The starting design is an antibody Fv modelled against a largely helical surface of the transcription antitermination protein NusB from Campylobacteraceae.

Target sequence: MATRHQARQAVVSLLYAYEMGTDSKEFLEEFLEDKKIRNERKTQVVETFNKILEKKDDIDNVFKQHLKDEDISKVGLVERSIIRLGIFEIKFADTDKAVVINEAIELAKELASDTSPRFVNAILDKVSK

Starting design: VH: QVELVQSGAEVKKPGESLKISCKGSGYTFTDYWIGWVRQAPGKGLEWMGEINPDDSETEYSPSFQGQVTISADKSISTAYLQWSSLKASDTAMYYCARGNDPFYFGAYWGQGTLVTVSS VL: DIALTQPASVSGSPGQSITISCTGTSSKSRGLNPGSWYQQHPGKAPKLMIYEINRRPSGVSNRFSGSKSGNTASLTISGLQAEDEADYYCSSYDLITNTFVFGGGTKLTVL

Structure prediction before any mutation:
């Protein structure tokens, strides 16, 4: 559980860095080594990160369905990253939805603003039904 | 309403110890990191470090690692910055601020604590 | 070490638009990407004006806007007013070290 949460934190941080313009392989390797994410866990984080980027259009189409004006650019970068990971896990990784939502709420409490847990919950609760 | 209230100004001599405080109210104190920022007279802002009050996990700027101690007492919603042996170069304004995540800092700030260290 | 570079000062007249720049370290593995801006009036605590490149906290005037190109963030103040005269700091988070960094500050003078 703690290991899986740390892996999710790492994916969110990498997605955030990507949106901020930092997407080098050197950064990714240094970041994961500094966070002591190695071996099988490193492989899983990198694979998840790359798959999210590969499926970004599909993920964002699902994301937009639950936004009032269908404009992801008005959503904060941390919130975007958490929600994109959540949608990926629900739609493409066959992870239990209740687990995904609980972890996303915890990520929002740790990494985003006061209102982010409610916003993240509201979006993800509507995904997959 | 979120408030961060800091302890009052301090006048100290070199070699003395000091512990200043930052009390948070209007929110769940353990849900947010508290950071400390130094501003020497006429100088810019310097991030010193942050603490998670829930489990006391801390992060320090390399410039301040080993020079100060950041702590918190969650039972009274208070974070602390302390020196074991003050130097004249510690003369500065010290702010606490509430952090939300590692990506931006300081939506809410304390009023500042002026620390003057002189012989 | 890792730094955010700002001009020491900028000036403008009431009603003009001005832009303050902030450039982070350009190294791909250690680059800082500035995303936040703070306003500080003399004797006061800093105030967050922009976060996440271009977002404004509640209560911040829409005269303040943020943008980014490469490793350079920009704060733009339109319709400059006397009360905008202050020091402005950019900041960024270093994801490797889990530390925040402030720029050196820019003094805005309204003439």

Binder residues are marked VH or VL and numbered sequentially along each chain, while unmarked residues belong to NusB. VL supplies most of the interface, resting against Met20, Phe27, Phe31 and Leu77, with polar links to Glu30 and Lys35. VH reaches Tyr16, Val78 and Leu111 through CDR-H3, and Asp114 through CDR-H1. Every structure and binding effect described here is predicted by computation, not measured. Each candidate is built on and compared with the template, the best design so far.

The first candidate changes VL serine 29 to glutamine and VL asparagine 98 to tyrosine, and is expected to reduce affinity sharply. In the template, VL Ser29 of CDR-L1 lies against Glu26, and VL Asn98 of CDR-L3 hydrogen-bonds to Lys35. The candidate cannot be placed reliably on NusB, so its contacts offer no explanation. The starting design remains the template.

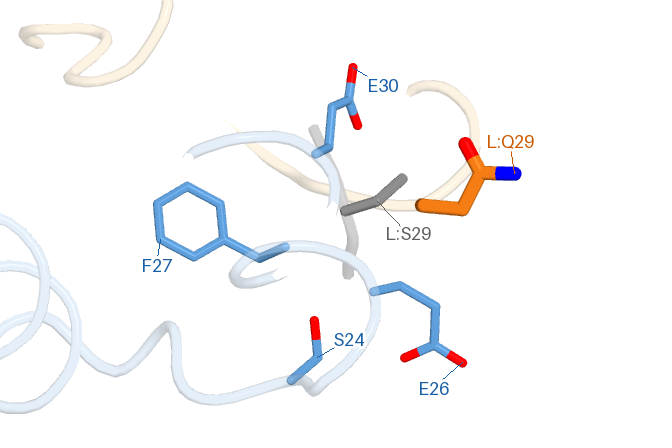
VL serine 29 (gray) to glutamine (orange) is overlaid on the earlier pose, with target Ser24, Glu26, Phe27 and Glu30 in blue. Dashes in these pictures mark polar contacts in a single prediction; the description keeps to bonds found in a majority of the models.

Mutating VH aspartate 101 to asparagine and VL leucine 95 to phenylalanine is expected to enhance affinity. In CDR-H3, the aspartate only grazes Val78, Leu111 and Ala112, whereas the asparagine settles against Val78, perhaps because a neutral amide is easier to bury. In CDR-L3, the phenylalanine keeps the leucine's contacts with Ala17 and Phe27 and reaches Tyr16, but gives up Phe31 and a backbone hydrogen bond to Lys35. VL Glu52 also gains a hydrogen bond to Tyr16. Both mutations enter the template.

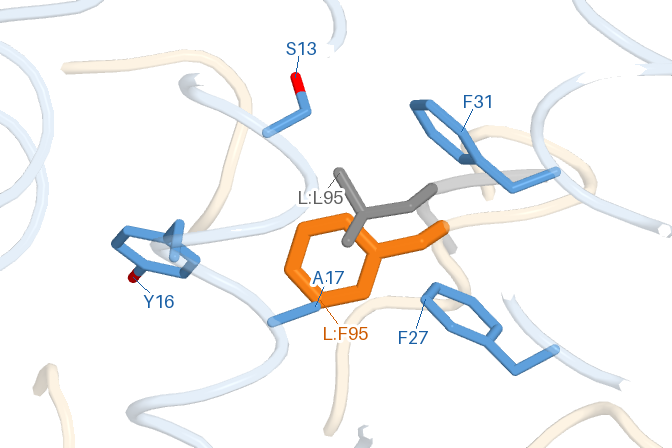
VL leucine 95 to phenylalanine is shown with target Ser13, Tyr16, Ala17, Phe27 and Phe31.

A candidate pairing VH tyrosine 32 to phenylalanine with VL glutamate 52 to aspartate is expected to reduce affinity. Without its hydroxyl, the CDR-H1 ring loses its hydrogen bond to Asp114 and scarcely meets that residue. The shorter CDR-L2 acid still bonds to Tyr16 and the Leu77 backbone, but no longer rests against Tyr16. Either loss could matter, and neither mutation is kept.

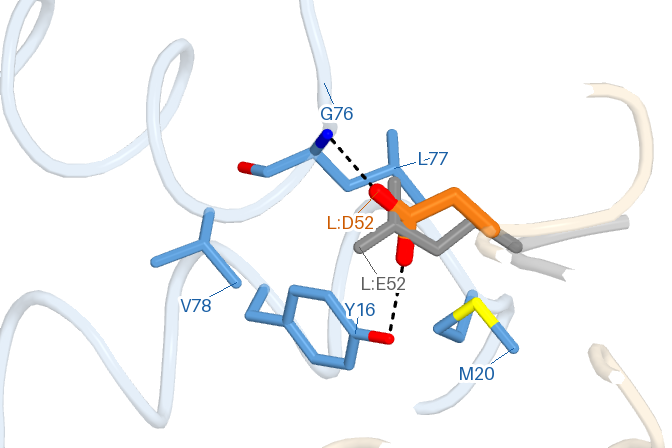
VL glutamate 52 to aspartate is shown with target Tyr16, Met20, Gly76, Leu77 and Val78.

Changing both VH phenylalanine 103 and VL phenylalanine 95 to tryptophan is expected to reduce affinity greatly. VH Trp103 retains Tyr16 and Val78 and adds hydrogen bonds to Tyr16 and the Leu111 backbone, while VL Trp95 trades Ala17 for Ser13 and Phe31. However, VH Pro102 loses Leu111, and VL Ser29 loses Glu26 and Glu30. The bulkier rings may displace neighbouring loops. The template stands.

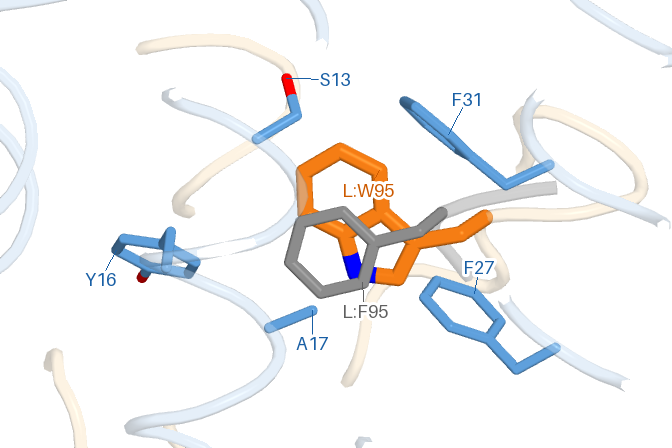
VL phenylalanine 95 to tryptophan is shown with target Ser13, Tyr16, Ala17, Phe27 and Phe31.

On its own, VL isoleucine 96 to glycine is expected to reduce affinity sharply. The CDR-L3 isoleucine lies along a helix face formed by Phe27, Glu30, Phe31 and Asp34, and without it no dependable binding mode emerges. Glycine probably removes a hydrophobic anchor and may also loosen the loop. The isoleucine stays.

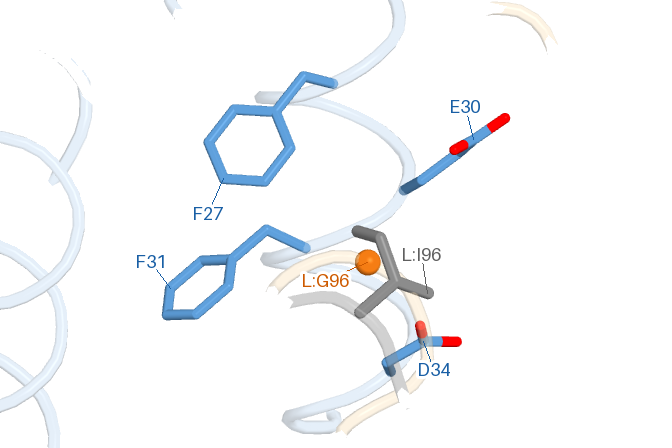
VL isoleucine 96 to glycine is shown with target Phe27, Glu30, Phe31 and Asp34.

Reverting VL phenylalanine 95 to leucine is expected to leave affinity about the same. Leucine still covers Ala17 and Phe27, though not Tyr16. This suggests that the aromatic ring is dispensable and that the earlier gain owes more to VH Asn101. The template keeps VL Phe95.

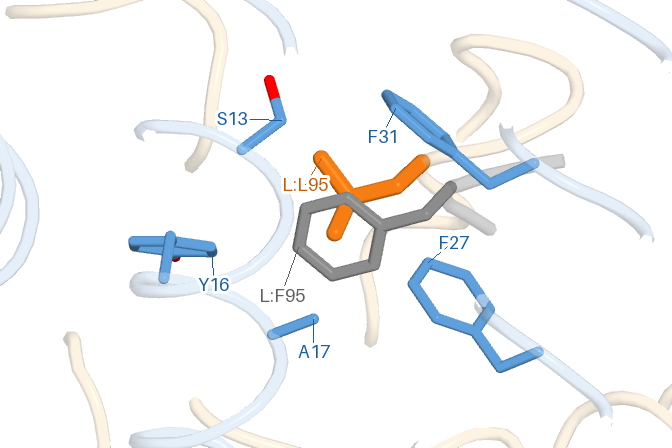
VL phenylalanine 95 to leucine is shown with target Ser13, Tyr16, Ala17, Phe27 and Phe31.

When VL phenylalanine 95 to leucine is joined by VL isoleucine 96 to proline, the candidate is expected to reduce affinity. The leucine meets Ala17, Phe27 and Phe31, while the proline holds Phe27, Phe31 and Asp34 but loses Glu30. Since the leucine alone makes little difference, proline is the likelier cause, perhaps through its shorter reach or constrained backbone. The pair is set aside.

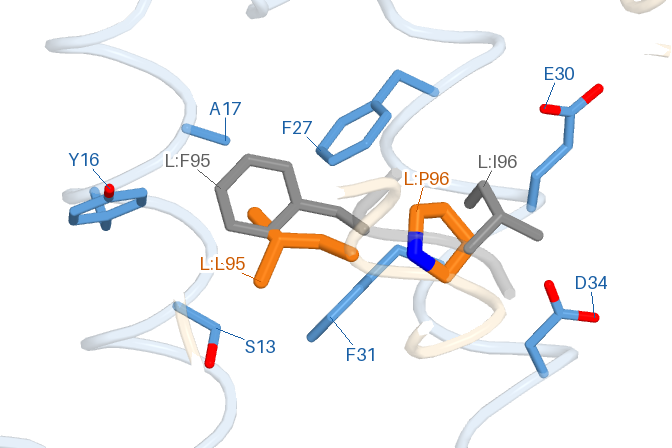
VL phenylalanine 95 to leucine and VL isoleucine 96 to proline are shown with target Ser13, Tyr16, Ala17, Phe27, Glu30, Phe31 and Asp34.

With VH tyrosine 32 to arginine and VL phenylalanine 95 to glutamate, expected affinity is essentially unchanged. The arginine replaces the hydrogen bond to Asp114 with a salt bridge. The glutamate leaves Tyr16 and Phe27 but bonds to the Ala17 backbone and, through its own backbone, to Lys35. Both mutations may be tolerated, or one may offset the other. Neither is adopted.

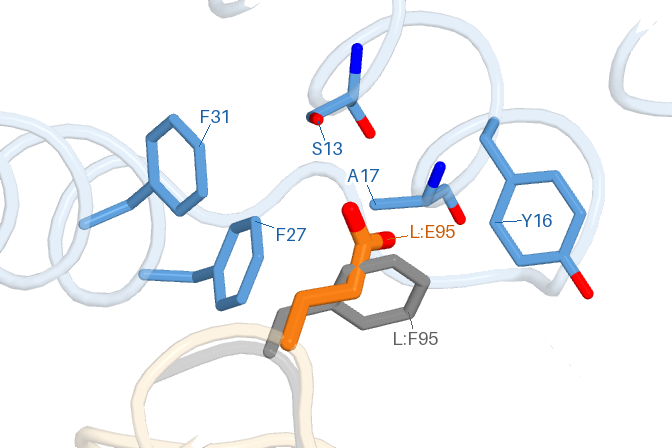
VL phenylalanine 95 to glutamate is shown with target Ser13, Tyr16, Ala17, Phe27 and Phe31.

Mutating VL arginine 55 to methionine in CDR-L2 is expected to have little effect on affinity. The arginine bonds to the backbone of Ser73, Lys74 and Val75 but sits near the similarly charged Arg80, whereas methionine simply leans on Gly76. Relief of that repulsion may balance the lost bonds. The template is unchanged.

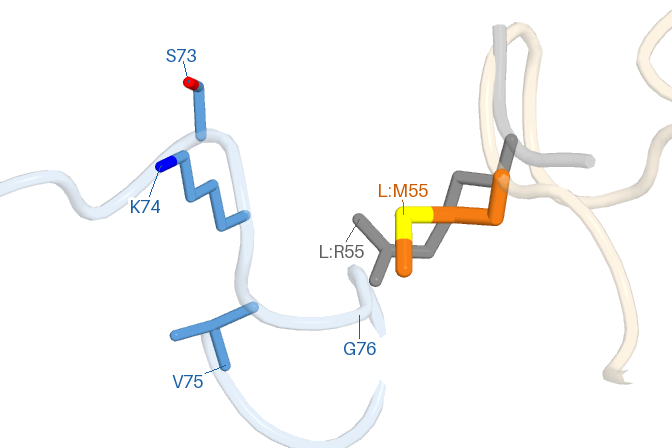
VL arginine 55 to methionine is shown with target Ser73, Lys74, Val75 and Gly76.

The next candidate, VL asparagine 98 to glutamine, is expected to preserve affinity. The longer amide still hydrogen-bonds to Lys35, plausibly because the flexible lysine accommodates it. The template retains asparagine.

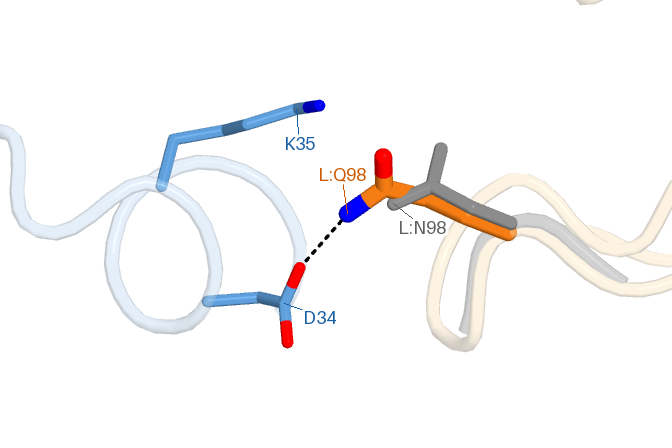
VL asparagine 98 to glutamine is shown with target Asp34 and Lys35.

Changing VL asparagine 98 to serine also leaves expected affinity about level. The hydrogen bond to Lys35 persists, suggesting that a polar partner matters more here than its length. This mutation is not carried forward.

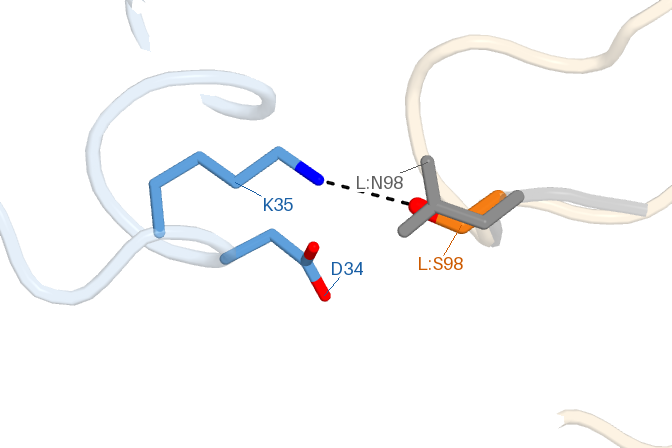
VL asparagine 98 to serine is shown with target Asp34 and Lys35.

Together, VH aspartate 31 to arginine and VH proline 102 to tyrosine are expected to enhance affinity greatly. The CDR-H1 aspartate has no lasting contact, whereas the arginine bonds to the backbone of Lys109 and Ser113 and lies against Lys109 and Asp114. A positive charge probably suits this helix end and its neighbouring acid. In CDR-H3, the tyrosine keeps the contact with Leu111 and adds a hydrogen bond between the two backbones, which proline cannot donate. Their separate contributions are unresolved, and both join the template.

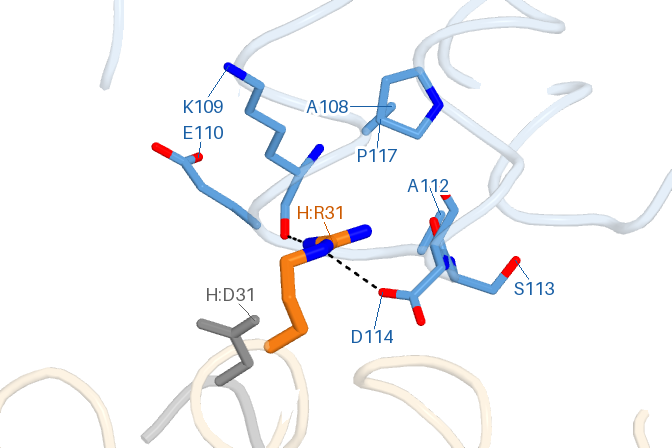
VH aspartate 31 to arginine is shown with target Ala108, Lys109, Glu110, Ala112, Ser113, Asp114 and Pro117.

Mutating VH tyrosine 104 to valine in CDR-H3 is expected to enhance affinity. The tyrosine makes no consistent contact with NusB and the valine only brushes Tyr16, so the contacts do not explain the gain. This candidate becomes the template.

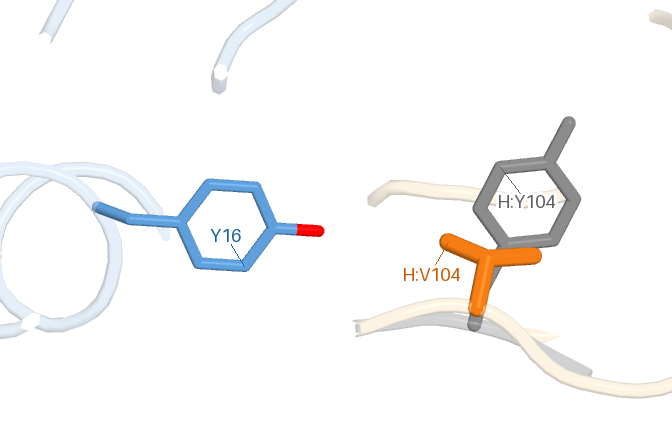
VH tyrosine 104 to valine is shown with target Tyr16.

Combining VH tyrosine 102 to aspartate with VL isoleucine 53 to valine is expected to reduce affinity sharply. The aspartate preserves both the backbone bond and the contact with Leu111, and the CDR-L2 valine still meets Met20, so the direct contacts say little. A charge beside Leu111 or thinner coverage of Met20 could be responsible. Neither mutation is retained.

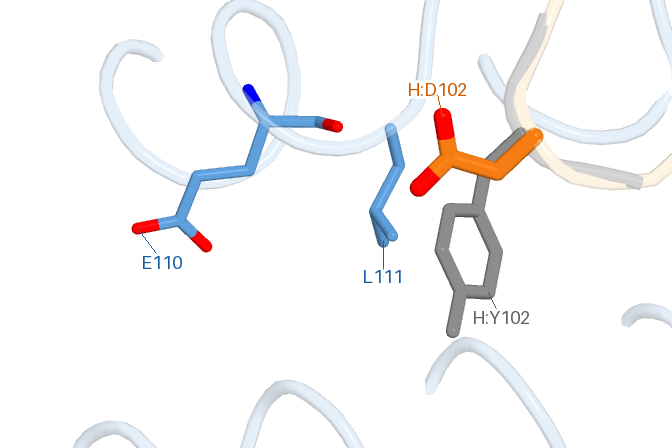
VH tyrosine 102 to aspartate is shown with target Glu110 and Leu111.

A candidate with VH asparagine 101 to aspartate and VL isoleucine 96 to tryptophan is expected to reduce affinity greatly. The aspartate touches Val78 and Ala112 as the asparagine does, but returns a charge to this nonpolar spot. The tryptophan keeps Phe27 and Glu30 while losing Phe31 and Asp34, suggesting a poor fit along the helix. Either mutation may contribute, and the template stands.

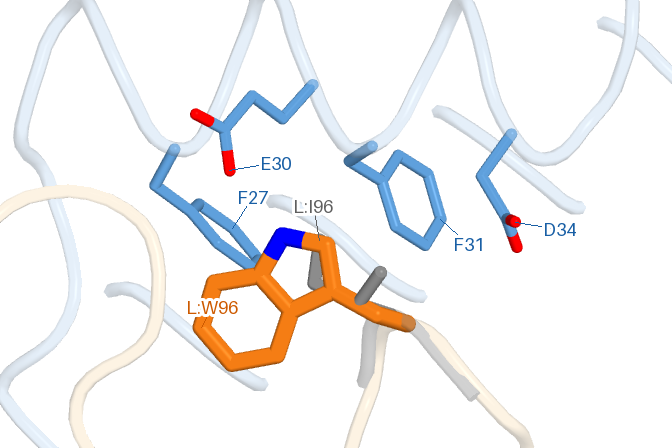
VL isoleucine 96 to tryptophan is shown with target Phe27, Glu30, Phe31 and Asp34.

The best design overall carries VH Arg31, VH Asn101, VH Tyr102, VH Val104 and VL Phe95. Its interface is modelled with confidence, and it is expected to bind far more tightly than the starting design.

Final design: VH: QVELVQSGAEVKKPGESLKISCKGSGYTFTRYWIGWVRQAPGKGLEWMGEINPDDSETEYSPSFQGQVTISADKSISTAYLQWSSLKASDTAMYYCARGNNYFVFGAYWGQGTLVTVSS VL: DIALTQPASVSGSPGQSITISCTGTSSKSRGLNPGSWYQQHPGKAPKLMIYEINRRPSGVSNRFSGSKSGNTASLTISGLQAEDEADYYCSSYDFITNTFVFGGGTKLTVL

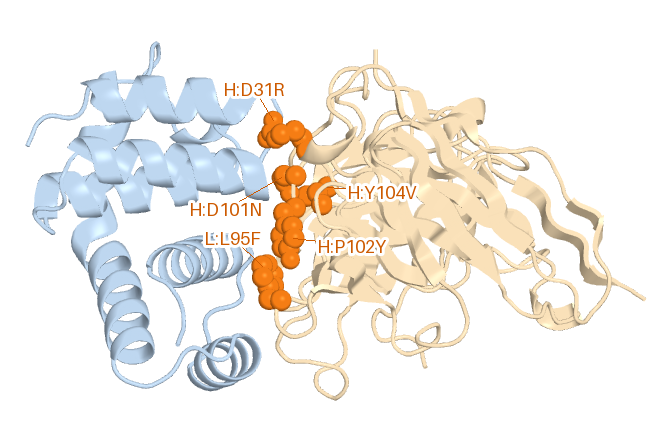
The whole final complex shows the target in pale blue and the binder in pale orange, with side chains that differ from the start as orange spheres.

Against NusB, the predictions favor a branched hydrophobic side chain at VL 96, with isoleucine covering Phe27 and Phe31. In VH, they favor neutral asparagine at 101 beside Val78, valine over tyrosine at 104, and the pairing of arginine at 31 near Asp114 with tyrosine at 102 against Leu111. The best design also keeps a hydrogen-bond donor at VH 32, phenylalanine at VH 103, glutamate at VL 52 and isoleucine at VL 53, although these are tested only in double mutations. There is more freedom at VL 55 and VL 95, and VL 98 accepts several modest polar side chains that reach Lys35. The predictions disfavor glycine and probably proline at VL 96. With less certainty, because the evidence comes from paired mutations, they also disfavor acids at VH 101 or VH 102 and tryptophan at VH 103, VL 95 or VL 96.